Nanobody substitutions against UPF0235 protein A3840_02065

An arginine on a helix near the target's C-terminus stood out in the site, offering both a charged tip and a long aliphatic stem among leucines and alanines. The target was UPF0235 protein A3840_02065 from Alphaproteobacteria, and the binder was a 119-residue nanobody, numbered sequentially rather than by an antibody scheme. All structures and outcomes were computed, not measured.

Target sequence: MQASGLILHVRVTPNAGRDAIMGVESRDDGTSVLRVRVAAVPDKGKANAALMALLARALDVPKSSLSLVSGETGRIKALAVKGDADLLAARARALA

Starting nanobody: QVQLQESGGGLVQSGGSLRLSCAASRNISSFQGMGWYRQAPGNQRELVASIFSDGTTYYVDSVKGRFTISRDIAENTVYLQMNSLNPEDTAVYYCKGLLERRGDFYKYWGKGTQVTVSS

Predicted complex (target, then binder):
Amino acid sequence: MQASGLILHVRVTPNAGRDAIMGVESRDDGTSVLRVRVAAVPDKGKANAALMALLARALDVPKSSLSLVSGETGRIKALAVKGDADLLAARARALA
Amino acid sequence: QVQLQESGGGLVQSGGSLRLSCAASRNISSFQGMGWYRQAPGNQRELVASIFSDGTTYYVDSVKGRFTISRDIAENTVYLQMNSLNPEDTAVYYCKGLLERRGDFYKYWGKGTQVTVSS
């Protein structure tokens, strides 16, 4: 009944000129990585906060639907996104 | 409470066209997204096309250029125009809606409509 959600893998470039979603990159294991630039500095809290805000707007979900699962200090991050997995994946691909 | 009703399926020859409709019992502008799915016998139900609240659309590769998803908010209806049909498109087609309420997500399915494409 209730939707379960999606784990979204993101490659983040901090300290960029502006916040932007750059596209989807395919990986050898058949998974995809969303490439994202944020203007925020690579301070552990600021870049993550900027990423979460950008993705919530782009995916049209509440910020509370997003949580960081892994990669707090790395450029490759995994985010849990509440909602419908296949519709969220479709939306992410449409952003590319 | 939320009901989705598909119509427009049927038998069509290869190369033909069909237009599916999905009528909703509630305002479709409130859905995060809506989509068409299909299920052939022995297969899992798979996404075909989706439309989001801002009008953005997505299509799986096998239907790009042949199928068009659209909506009429005044009629509370989502459409799937299917052109250049081939036998591999034979399936039960389902409409799906995703509703967000207070941070929770609910998915709703129609009962399905059969599309049969003869060679």
């Amino acid at each position: 009944m209730q939707a379960s959600g999606l784990i979204l893998h993101v490659r983040v470039t901090p300290n960029a000129g502006r916040d932007a979603i750059m596209g989807v990159e395919s990986r050898d294991d058949g998974t995809s990585v969303l490439r994202v630039r944020v203007a925020a500095v690579p301070d552990k809290g600021k870049a993550n906060a900027a990423l979460m805000a950008l993705l919530a707007r782009a995916l049209d979900v509440p910020k509370s639907s997003l949580s960081l699962v892994s990669g707090e200090t790395g450029r490759i991050k995994a985010l849990a996104v509440k909602g419908d997995a296949d519709l969220l994946a479709a939306r992410a691909r449409a952003l590319a | 409470q939320v009901q989705l009703q598909e119509s427009g399926g049927g038998l069509v020859q290869s190369g033909g066209s069909l237009r599916l409709s999905c009528a909703a019992s509630r305002n479709i502008s409130s859905f995060q997204g809506m989509g068409w799915y299909r299920q052939a016998p022995g297969n899992q139900r798979e996404l075909v096309a989706s439309i989001f609240s801002d009008g953005t659309t997505y299509y799986v590769d096998s239907v790009k250029g042949r199928f068009t998803i659209s909506r009429d908010i005044a009629e509370n209806t989502v459409y799937l125009q299917m052109n250049s049909l081939n036998p591999e498109d034979t399936a039960v087609y389902y409409c799906k809606g995703l509703l967000e309420r207070r941070g929770d997500f609910y998915k709703y399915w129609g009962k399905g409509t059969q599309v049969t494409v003869s060679s």

That arginine, target Arg91, formed a salt bridge with binder Asp54, while binder Phe52 and Tyr58, also in CDR2, lay along its helix. Binder Lys96 in CDR3 paired with target Asp84 and Asp86, and the target loop from Asp60 to Pro62 met all three CDRs. Each trial was built on and compared with the best design so far, called the template.

Trial 1 examined Q32Y/S53R/E100Y/K107P. Predicted binding was enhanced. In CDR1, Tyr32 lay against target Asp60 and hydrogen-bonded to the backbone of target Leu59, where glutamine had bonded to that of Asp60. Binder Arg53 replaced serine's hydrogen bond to Asp60 with a salt bridge. In CDR3, Tyr100 kept glutamate's contact with target Pro62, and position 107 remained peripheral. Fuller engagement of the target loop may explain the gain, though no substitution was isolated. All four entered the template.

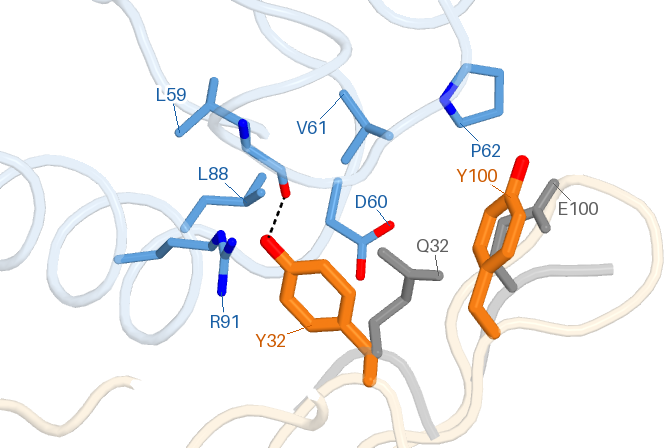
Q32Y and E100Y, with old side chains in gray and new ones in orange, near target residues including Leu59, Asp60 and Pro62 in blue. Each close-up shows one of several predicted models, with close polar atoms joined by dashes; the text follows the consensus of the predictions, so the two can differ.

Introduced in trial 2, F52S/D54E/K96T/Y100E severely compromised predicted affinity. The variant could not be placed reliably, so only the old contacts offered clues. Binder Phe52 had covered target Leu87, Ala90 and Arg91, and binder Lys96 had paired with target Asp84 and Asp86. Small, neutral, polar replacements probably supplied neither the surface nor the charge.

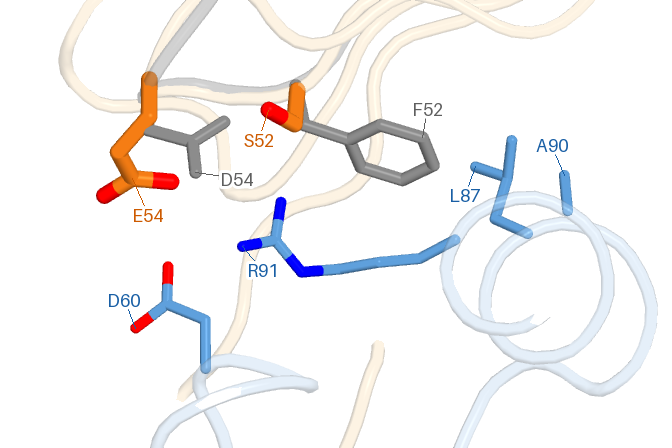
F52S and D54E overlaid on the template's pose, with target Asp60, Leu87, Ala90 and Arg91.

When Y32F/K96L/Y100I/F105Y was made in trial 3, predicted binding went down sharply. Again no dependable complex emerged. Binder position 32 lost its hydroxyl, the likely link to the target Leu59 backbone, and position 96 lost the charge facing the target's aspartates. Either could have mattered, as could the other CDR3 substitutions.

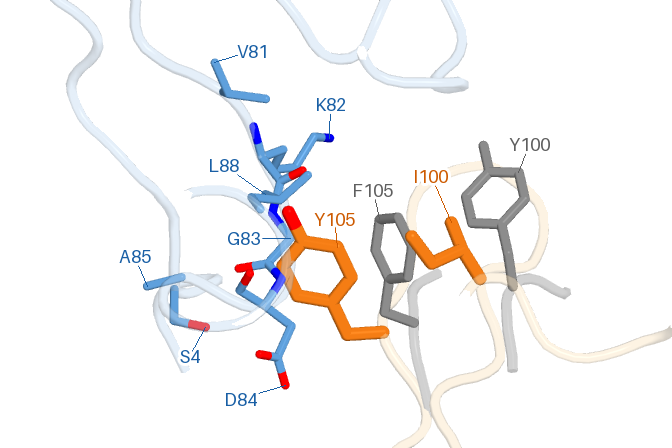
F105Y and Y100I on the template's pose, with target residues including Lys82, Gly83 and Asp84.

Trial 4 scored R101S. The computed verdict was neutral. Neither side chain at this CDR3 position held a lasting contact with the target, so there was apparently little to lose or gain. The template kept Arg101.

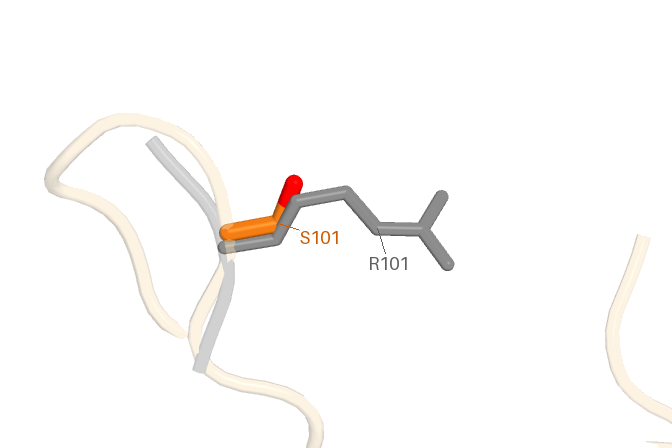
R101S, with no target residue near enough to be drawn.

Trial 5 examined T56L, and modelled binding was enhanced. Threonine at this CDR2 position had only grazed target Arg91 and Ala94, whereas leucine settled against both and reached target Leu95. Binder Tyr58 also gained contact with Ala94, and binder Phe105 with target Val61. The longer nonpolar side chain appeared to suit the patch formed by the arginine's stem and its neighbours. Leu56 joined the template.

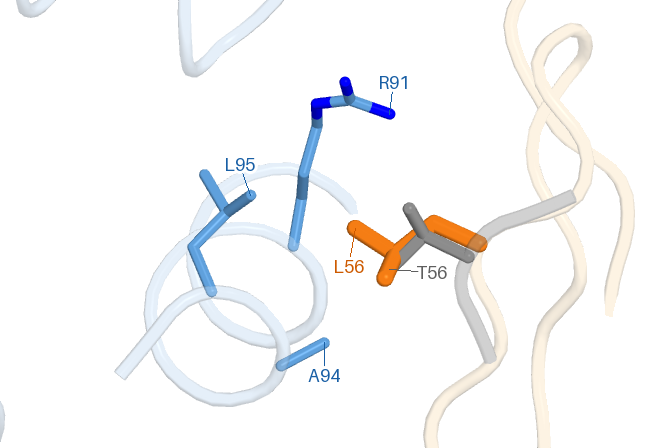
T56L beside target Arg91, Ala94 and Leu95.

In trial 6, Y32L/F52E/R53Y/L98F gave a much poorer predicted affinity. With no trustworthy pose, the cause could only be inferred. Glutamate put a charge where binder Phe52 had met a largely nonpolar helix face. Leucine at 32 and tyrosine at 53 also gave up the chemistry behind the hydrogen bond to target Leu59 and the salt bridge to target Asp60.

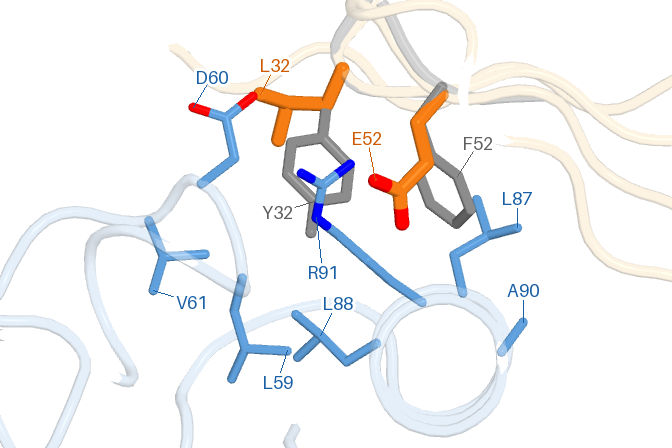
F52E and Y32L on the template's pose, with target residues including Leu59, Asp60, Leu87 and Arg91.

With F52Y/K96A/L98M/Y100G in trial 7, expected binding fell steeply. The binder's placement was uncertain. Alanine could not keep the salt bridge from binder Lys96 to target Asp84, and glycine left no side chain to rest on target Pro62. These removals made it impossible to judge the milder substitutions at 52 and 98.

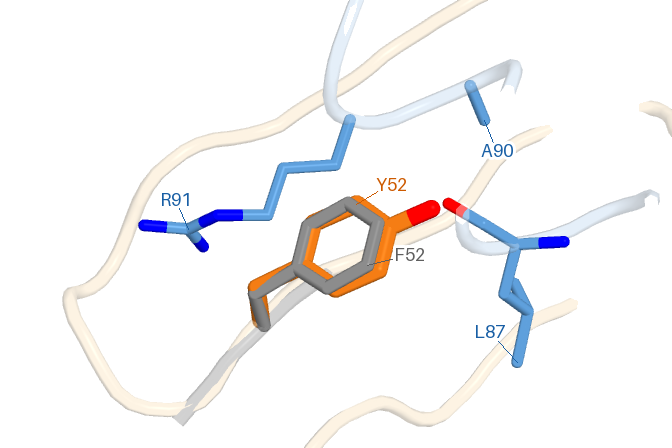
F52Y on the template's pose, with target Leu87, Ala90 and Arg91.

Trial 8 scored Y32L/L56I/Y100W/Y106W. The verdict was a predicted loss. Binder Leu32 lacked the hydrogen bond to target Leu59 and hardly reached target Asp60. Binder Ile56 only skimmed the patch that leucine had filled, suggesting that shape mattered there as well as hydrophobicity. In CDR3, Trp100 still lay on target Pro62, while Trp106 lost tyrosine's contact with target Met1.

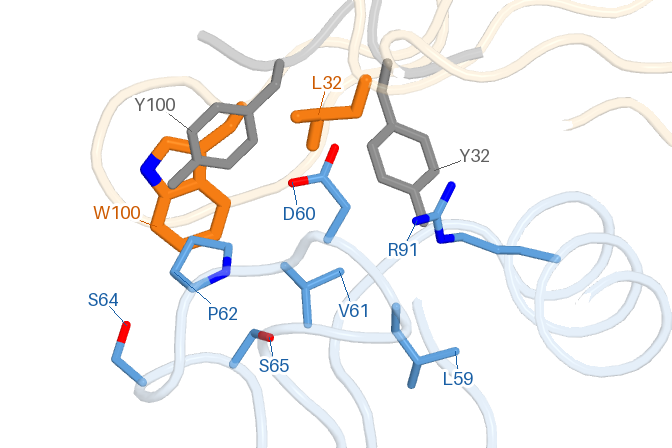
Y32L and Y100W with target residues including Leu59, Asp60, Val61 and Pro62.

Trial 9 examined F52L/R53G/T57I/Y58I, all in CDR2. Predicted binding was greatly diminished, and no credible pose was found. The set removed the aromatic rings that had covered the target helix between Leu87 and Ala94, along with the charge paired to target Asp60. Aliphatic side chains may have covered the helix less well, but the effects could not be separated.

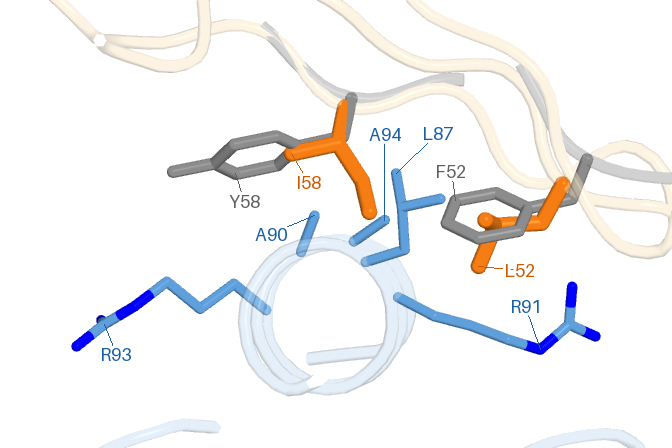
F52L and Y58I on the template's pose, with target Leu87, Ala90, Arg91, Arg93 and Ala94.

Introduced alone in trial 10, Y58L compromised the computed affinity. Leucine still touched target Ala90 and Ala94 but traded target Arg93 for Arg91. Binder Phe52 lost Ala90, binder Leu56 lost Ala94 and Leu95, and binder Asp54 came near the like charge of target Asp60. New contacts from binder Tyr32 and Arg53 did not compensate. The ring at 58 seemed to help seat the rest of CDR2.

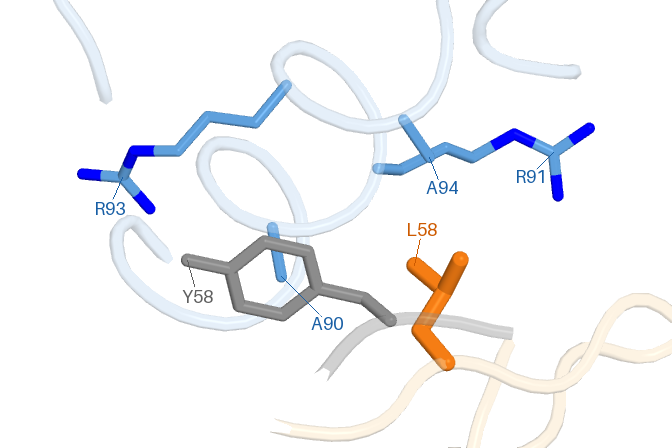
Y58L beside target Ala90, Arg91, Arg93 and Ala94.

When L56D was made in trial 11, predicted binding dropped a long way. Aspartate formed a salt bridge with target Arg91 but gave up leucine's packing against that residue, Ala94 and Leu95. The contacts that binder Tyr58 and Phe105 had gained with Leu56 also disappeared. Arg91 already had a partner in binder Asp54, and another charge pair apparently could not repay the lost nonpolar contact.

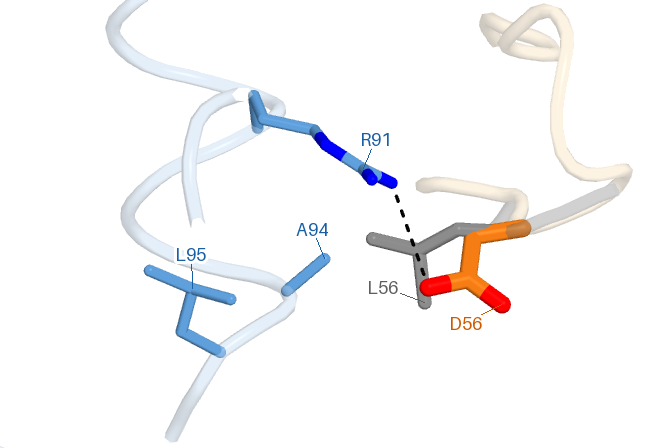
L56D beside target Arg91, Ala94 and Leu95.

Trial 12 scored S50L/F52V/L56P/F105Y. The verdict was a large predicted loss. Binder Leu50 gained contact with target Asp86 and Leu87, and binder Tyr105 reached target Gln2 and hydrogen-bonded to the backbone of target Ser4. However, binder Val52 and Pro56 scarcely met the helix, and binder Asp54 lost its salt bridge to target Arg91. The weakened centre probably outweighed the additions.

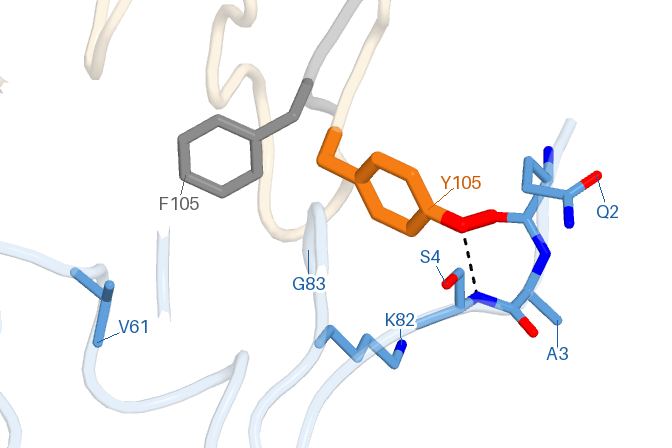
F105Y with target residues including Gln2, Ser4, Lys82 and Gly83.

Trial 13 examined S50T/R53P/Y58F/Y100N, which diminished modelled binding. Binder Thr50 gained packing against target Leu87, but binder Pro53 could not pair with target Asp60, and binder Asn100 let go of target Pro62. Binder Phe58 retained target Ala90 and Arg93 while losing Ala94. The cost may have been spread across both loop and helix.

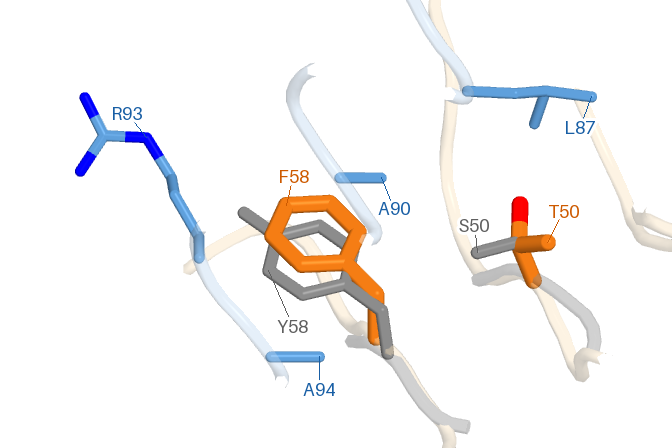
Y58F and S50T with target Leu87, Ala90, Arg93 and Ala94.

In trial 14, Y106W left predicted affinity about the same. Tryptophan at this CDR3 position lost tyrosine's contact with target Met1, which therefore seemed to contribute little. This also pointed to the other substitutions as the source of the loss in trial 8. The template kept Tyr106.

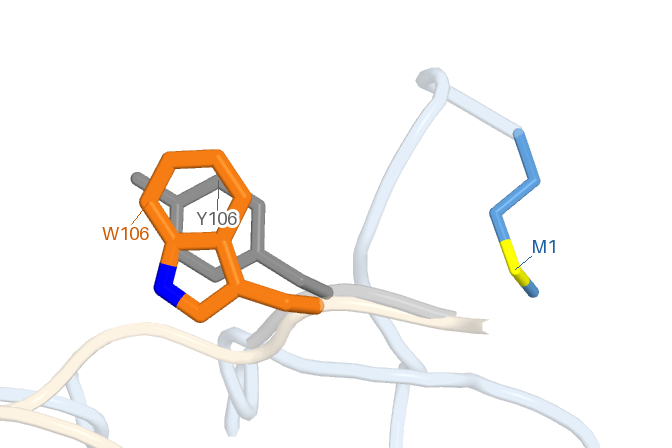
Y106W with target Met1.

With R53H in trial 15, expected binding stayed roughly where it was. Histidine replaced the salt bridge to target Asp60 with a hydrogen bond and close packing, while binder Tyr32 lost contact with target Val61. A full charge pair thus appeared unnecessary if Asp60 was otherwise well engaged. The template kept Arg53.

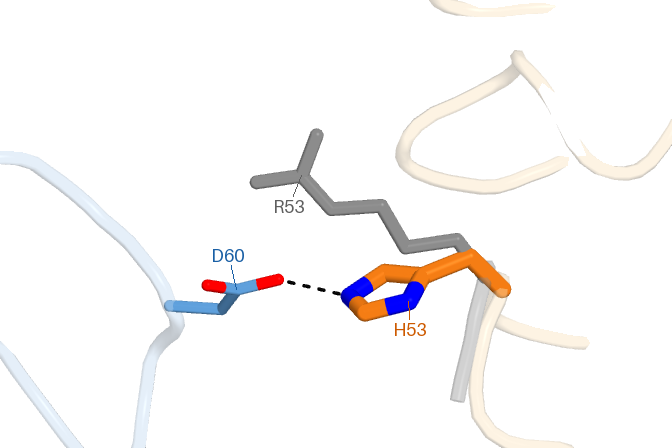
R53H beside target Asp60.

Trial 16 scored L98R/Y100R/D104E/P107D. The computed verdict was a heavy loss. Binder Leu98 had rested on target Asp84 and Leu87, and binder Tyr100 on target Pro62, but the variant adopted a different pose. Binder Arg98 hydrogen-bonded to the backbone of target Arg57 and Ala58, close to that arginine's like charge. Binder Asp107 paired with the same arginine, and binder Arg100 moved to target Leu95. The added charges in CDR3 seemed to fit the original site poorly.

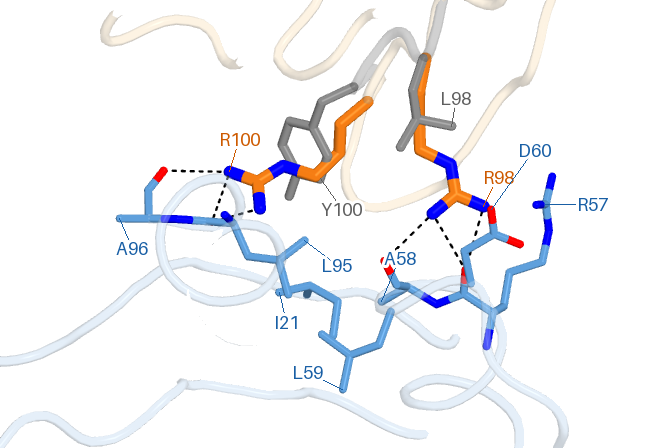
L98R and Y100R with the template laid onto the variant's pose, near target residues including Arg57, Ala58 and Leu95.

Trial 17 examined Y32N/D54S/K96R/L98D. Predicted binding was greatly diminished. Binder Arg96 preserved the salt bridge to target Asp84, but binder Asp98 put a negative charge beside that same aspartate and abandoned target Leu87. Binder Asn32 and Ser54 both hydrogen-bonded to target Asp60, at the expense of tyrosine's packing and the salt bridge to target Arg91. Framework Tyr37 shifted from target Asp86 to Asp84. Repulsion and lost packing were plausible causes, though neither was isolated.

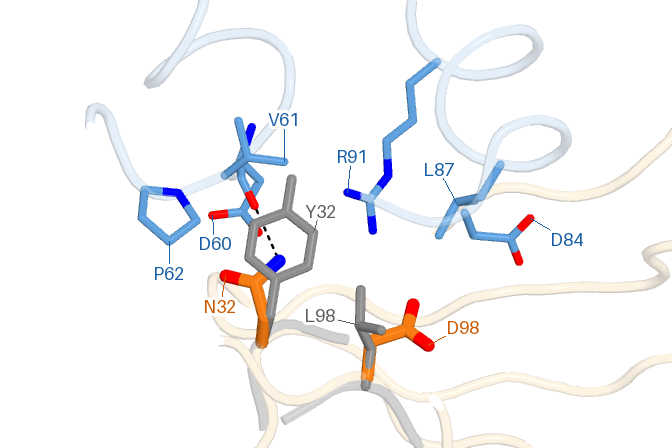
Y32N and L98D with the template laid onto the variant's pose, near target residues including Asp60, Asp84 and Leu87.

The best design was the template from trial 5, carrying Q32Y/S53R/T56L/E100Y/K107P. It was predicted to bind far better than the starting nanobody, with moderate confidence in the modelled interface.

Final nanobody: QVQLQESGGGLVQSGGSLRLSCAASRNISSFYGMGWYRQAPGNQRELVASIFRDGLTYYVDSVKGRFTISRDIAENTVYLQMNSLNPEDTAVYYCKGLLYRRGDFYPYWGKGTQVTVSS

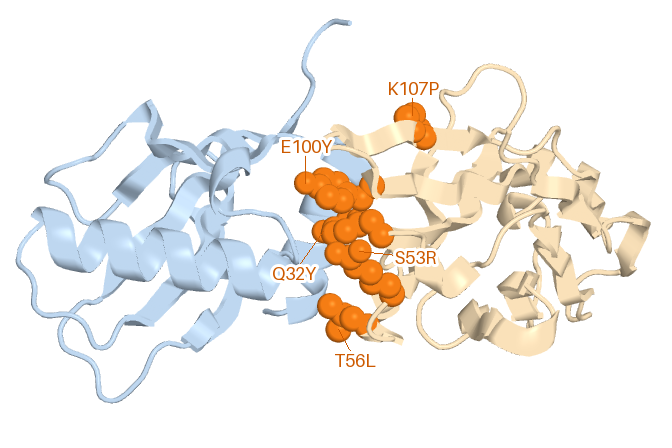
The whole final complex, with the target in pale blue, the binder in pale orange and the side chains that differ from the start as orange spheres.

The predictions favored a binder that covered the target helix from Leu87 to Leu95 with well-fitted nonpolar side chains. Single substitutions supported leucine at binder position 56 over threonine or aspartate, and tyrosine at 58 over leucine. Combined substitutions suggested, less directly, keeping binder Phe52 and Leu98 against target Leu87, an acid at 54 for target Arg91, and a positive charge at 96 for target Asp84. At the target loop from Leu59 to Pro62, the favored binder residues were Tyr32 and Tyr100, also tested only in combination, and either arginine or histidine at 53.

Binder positions 101 and 106 each tolerated the substitution tried. The predictions disfavored sets that shrank the side chains on the helix or placed a charge at binder position 52 or 98, and they strongly disfavored trading the packing at 56 for a salt bridge.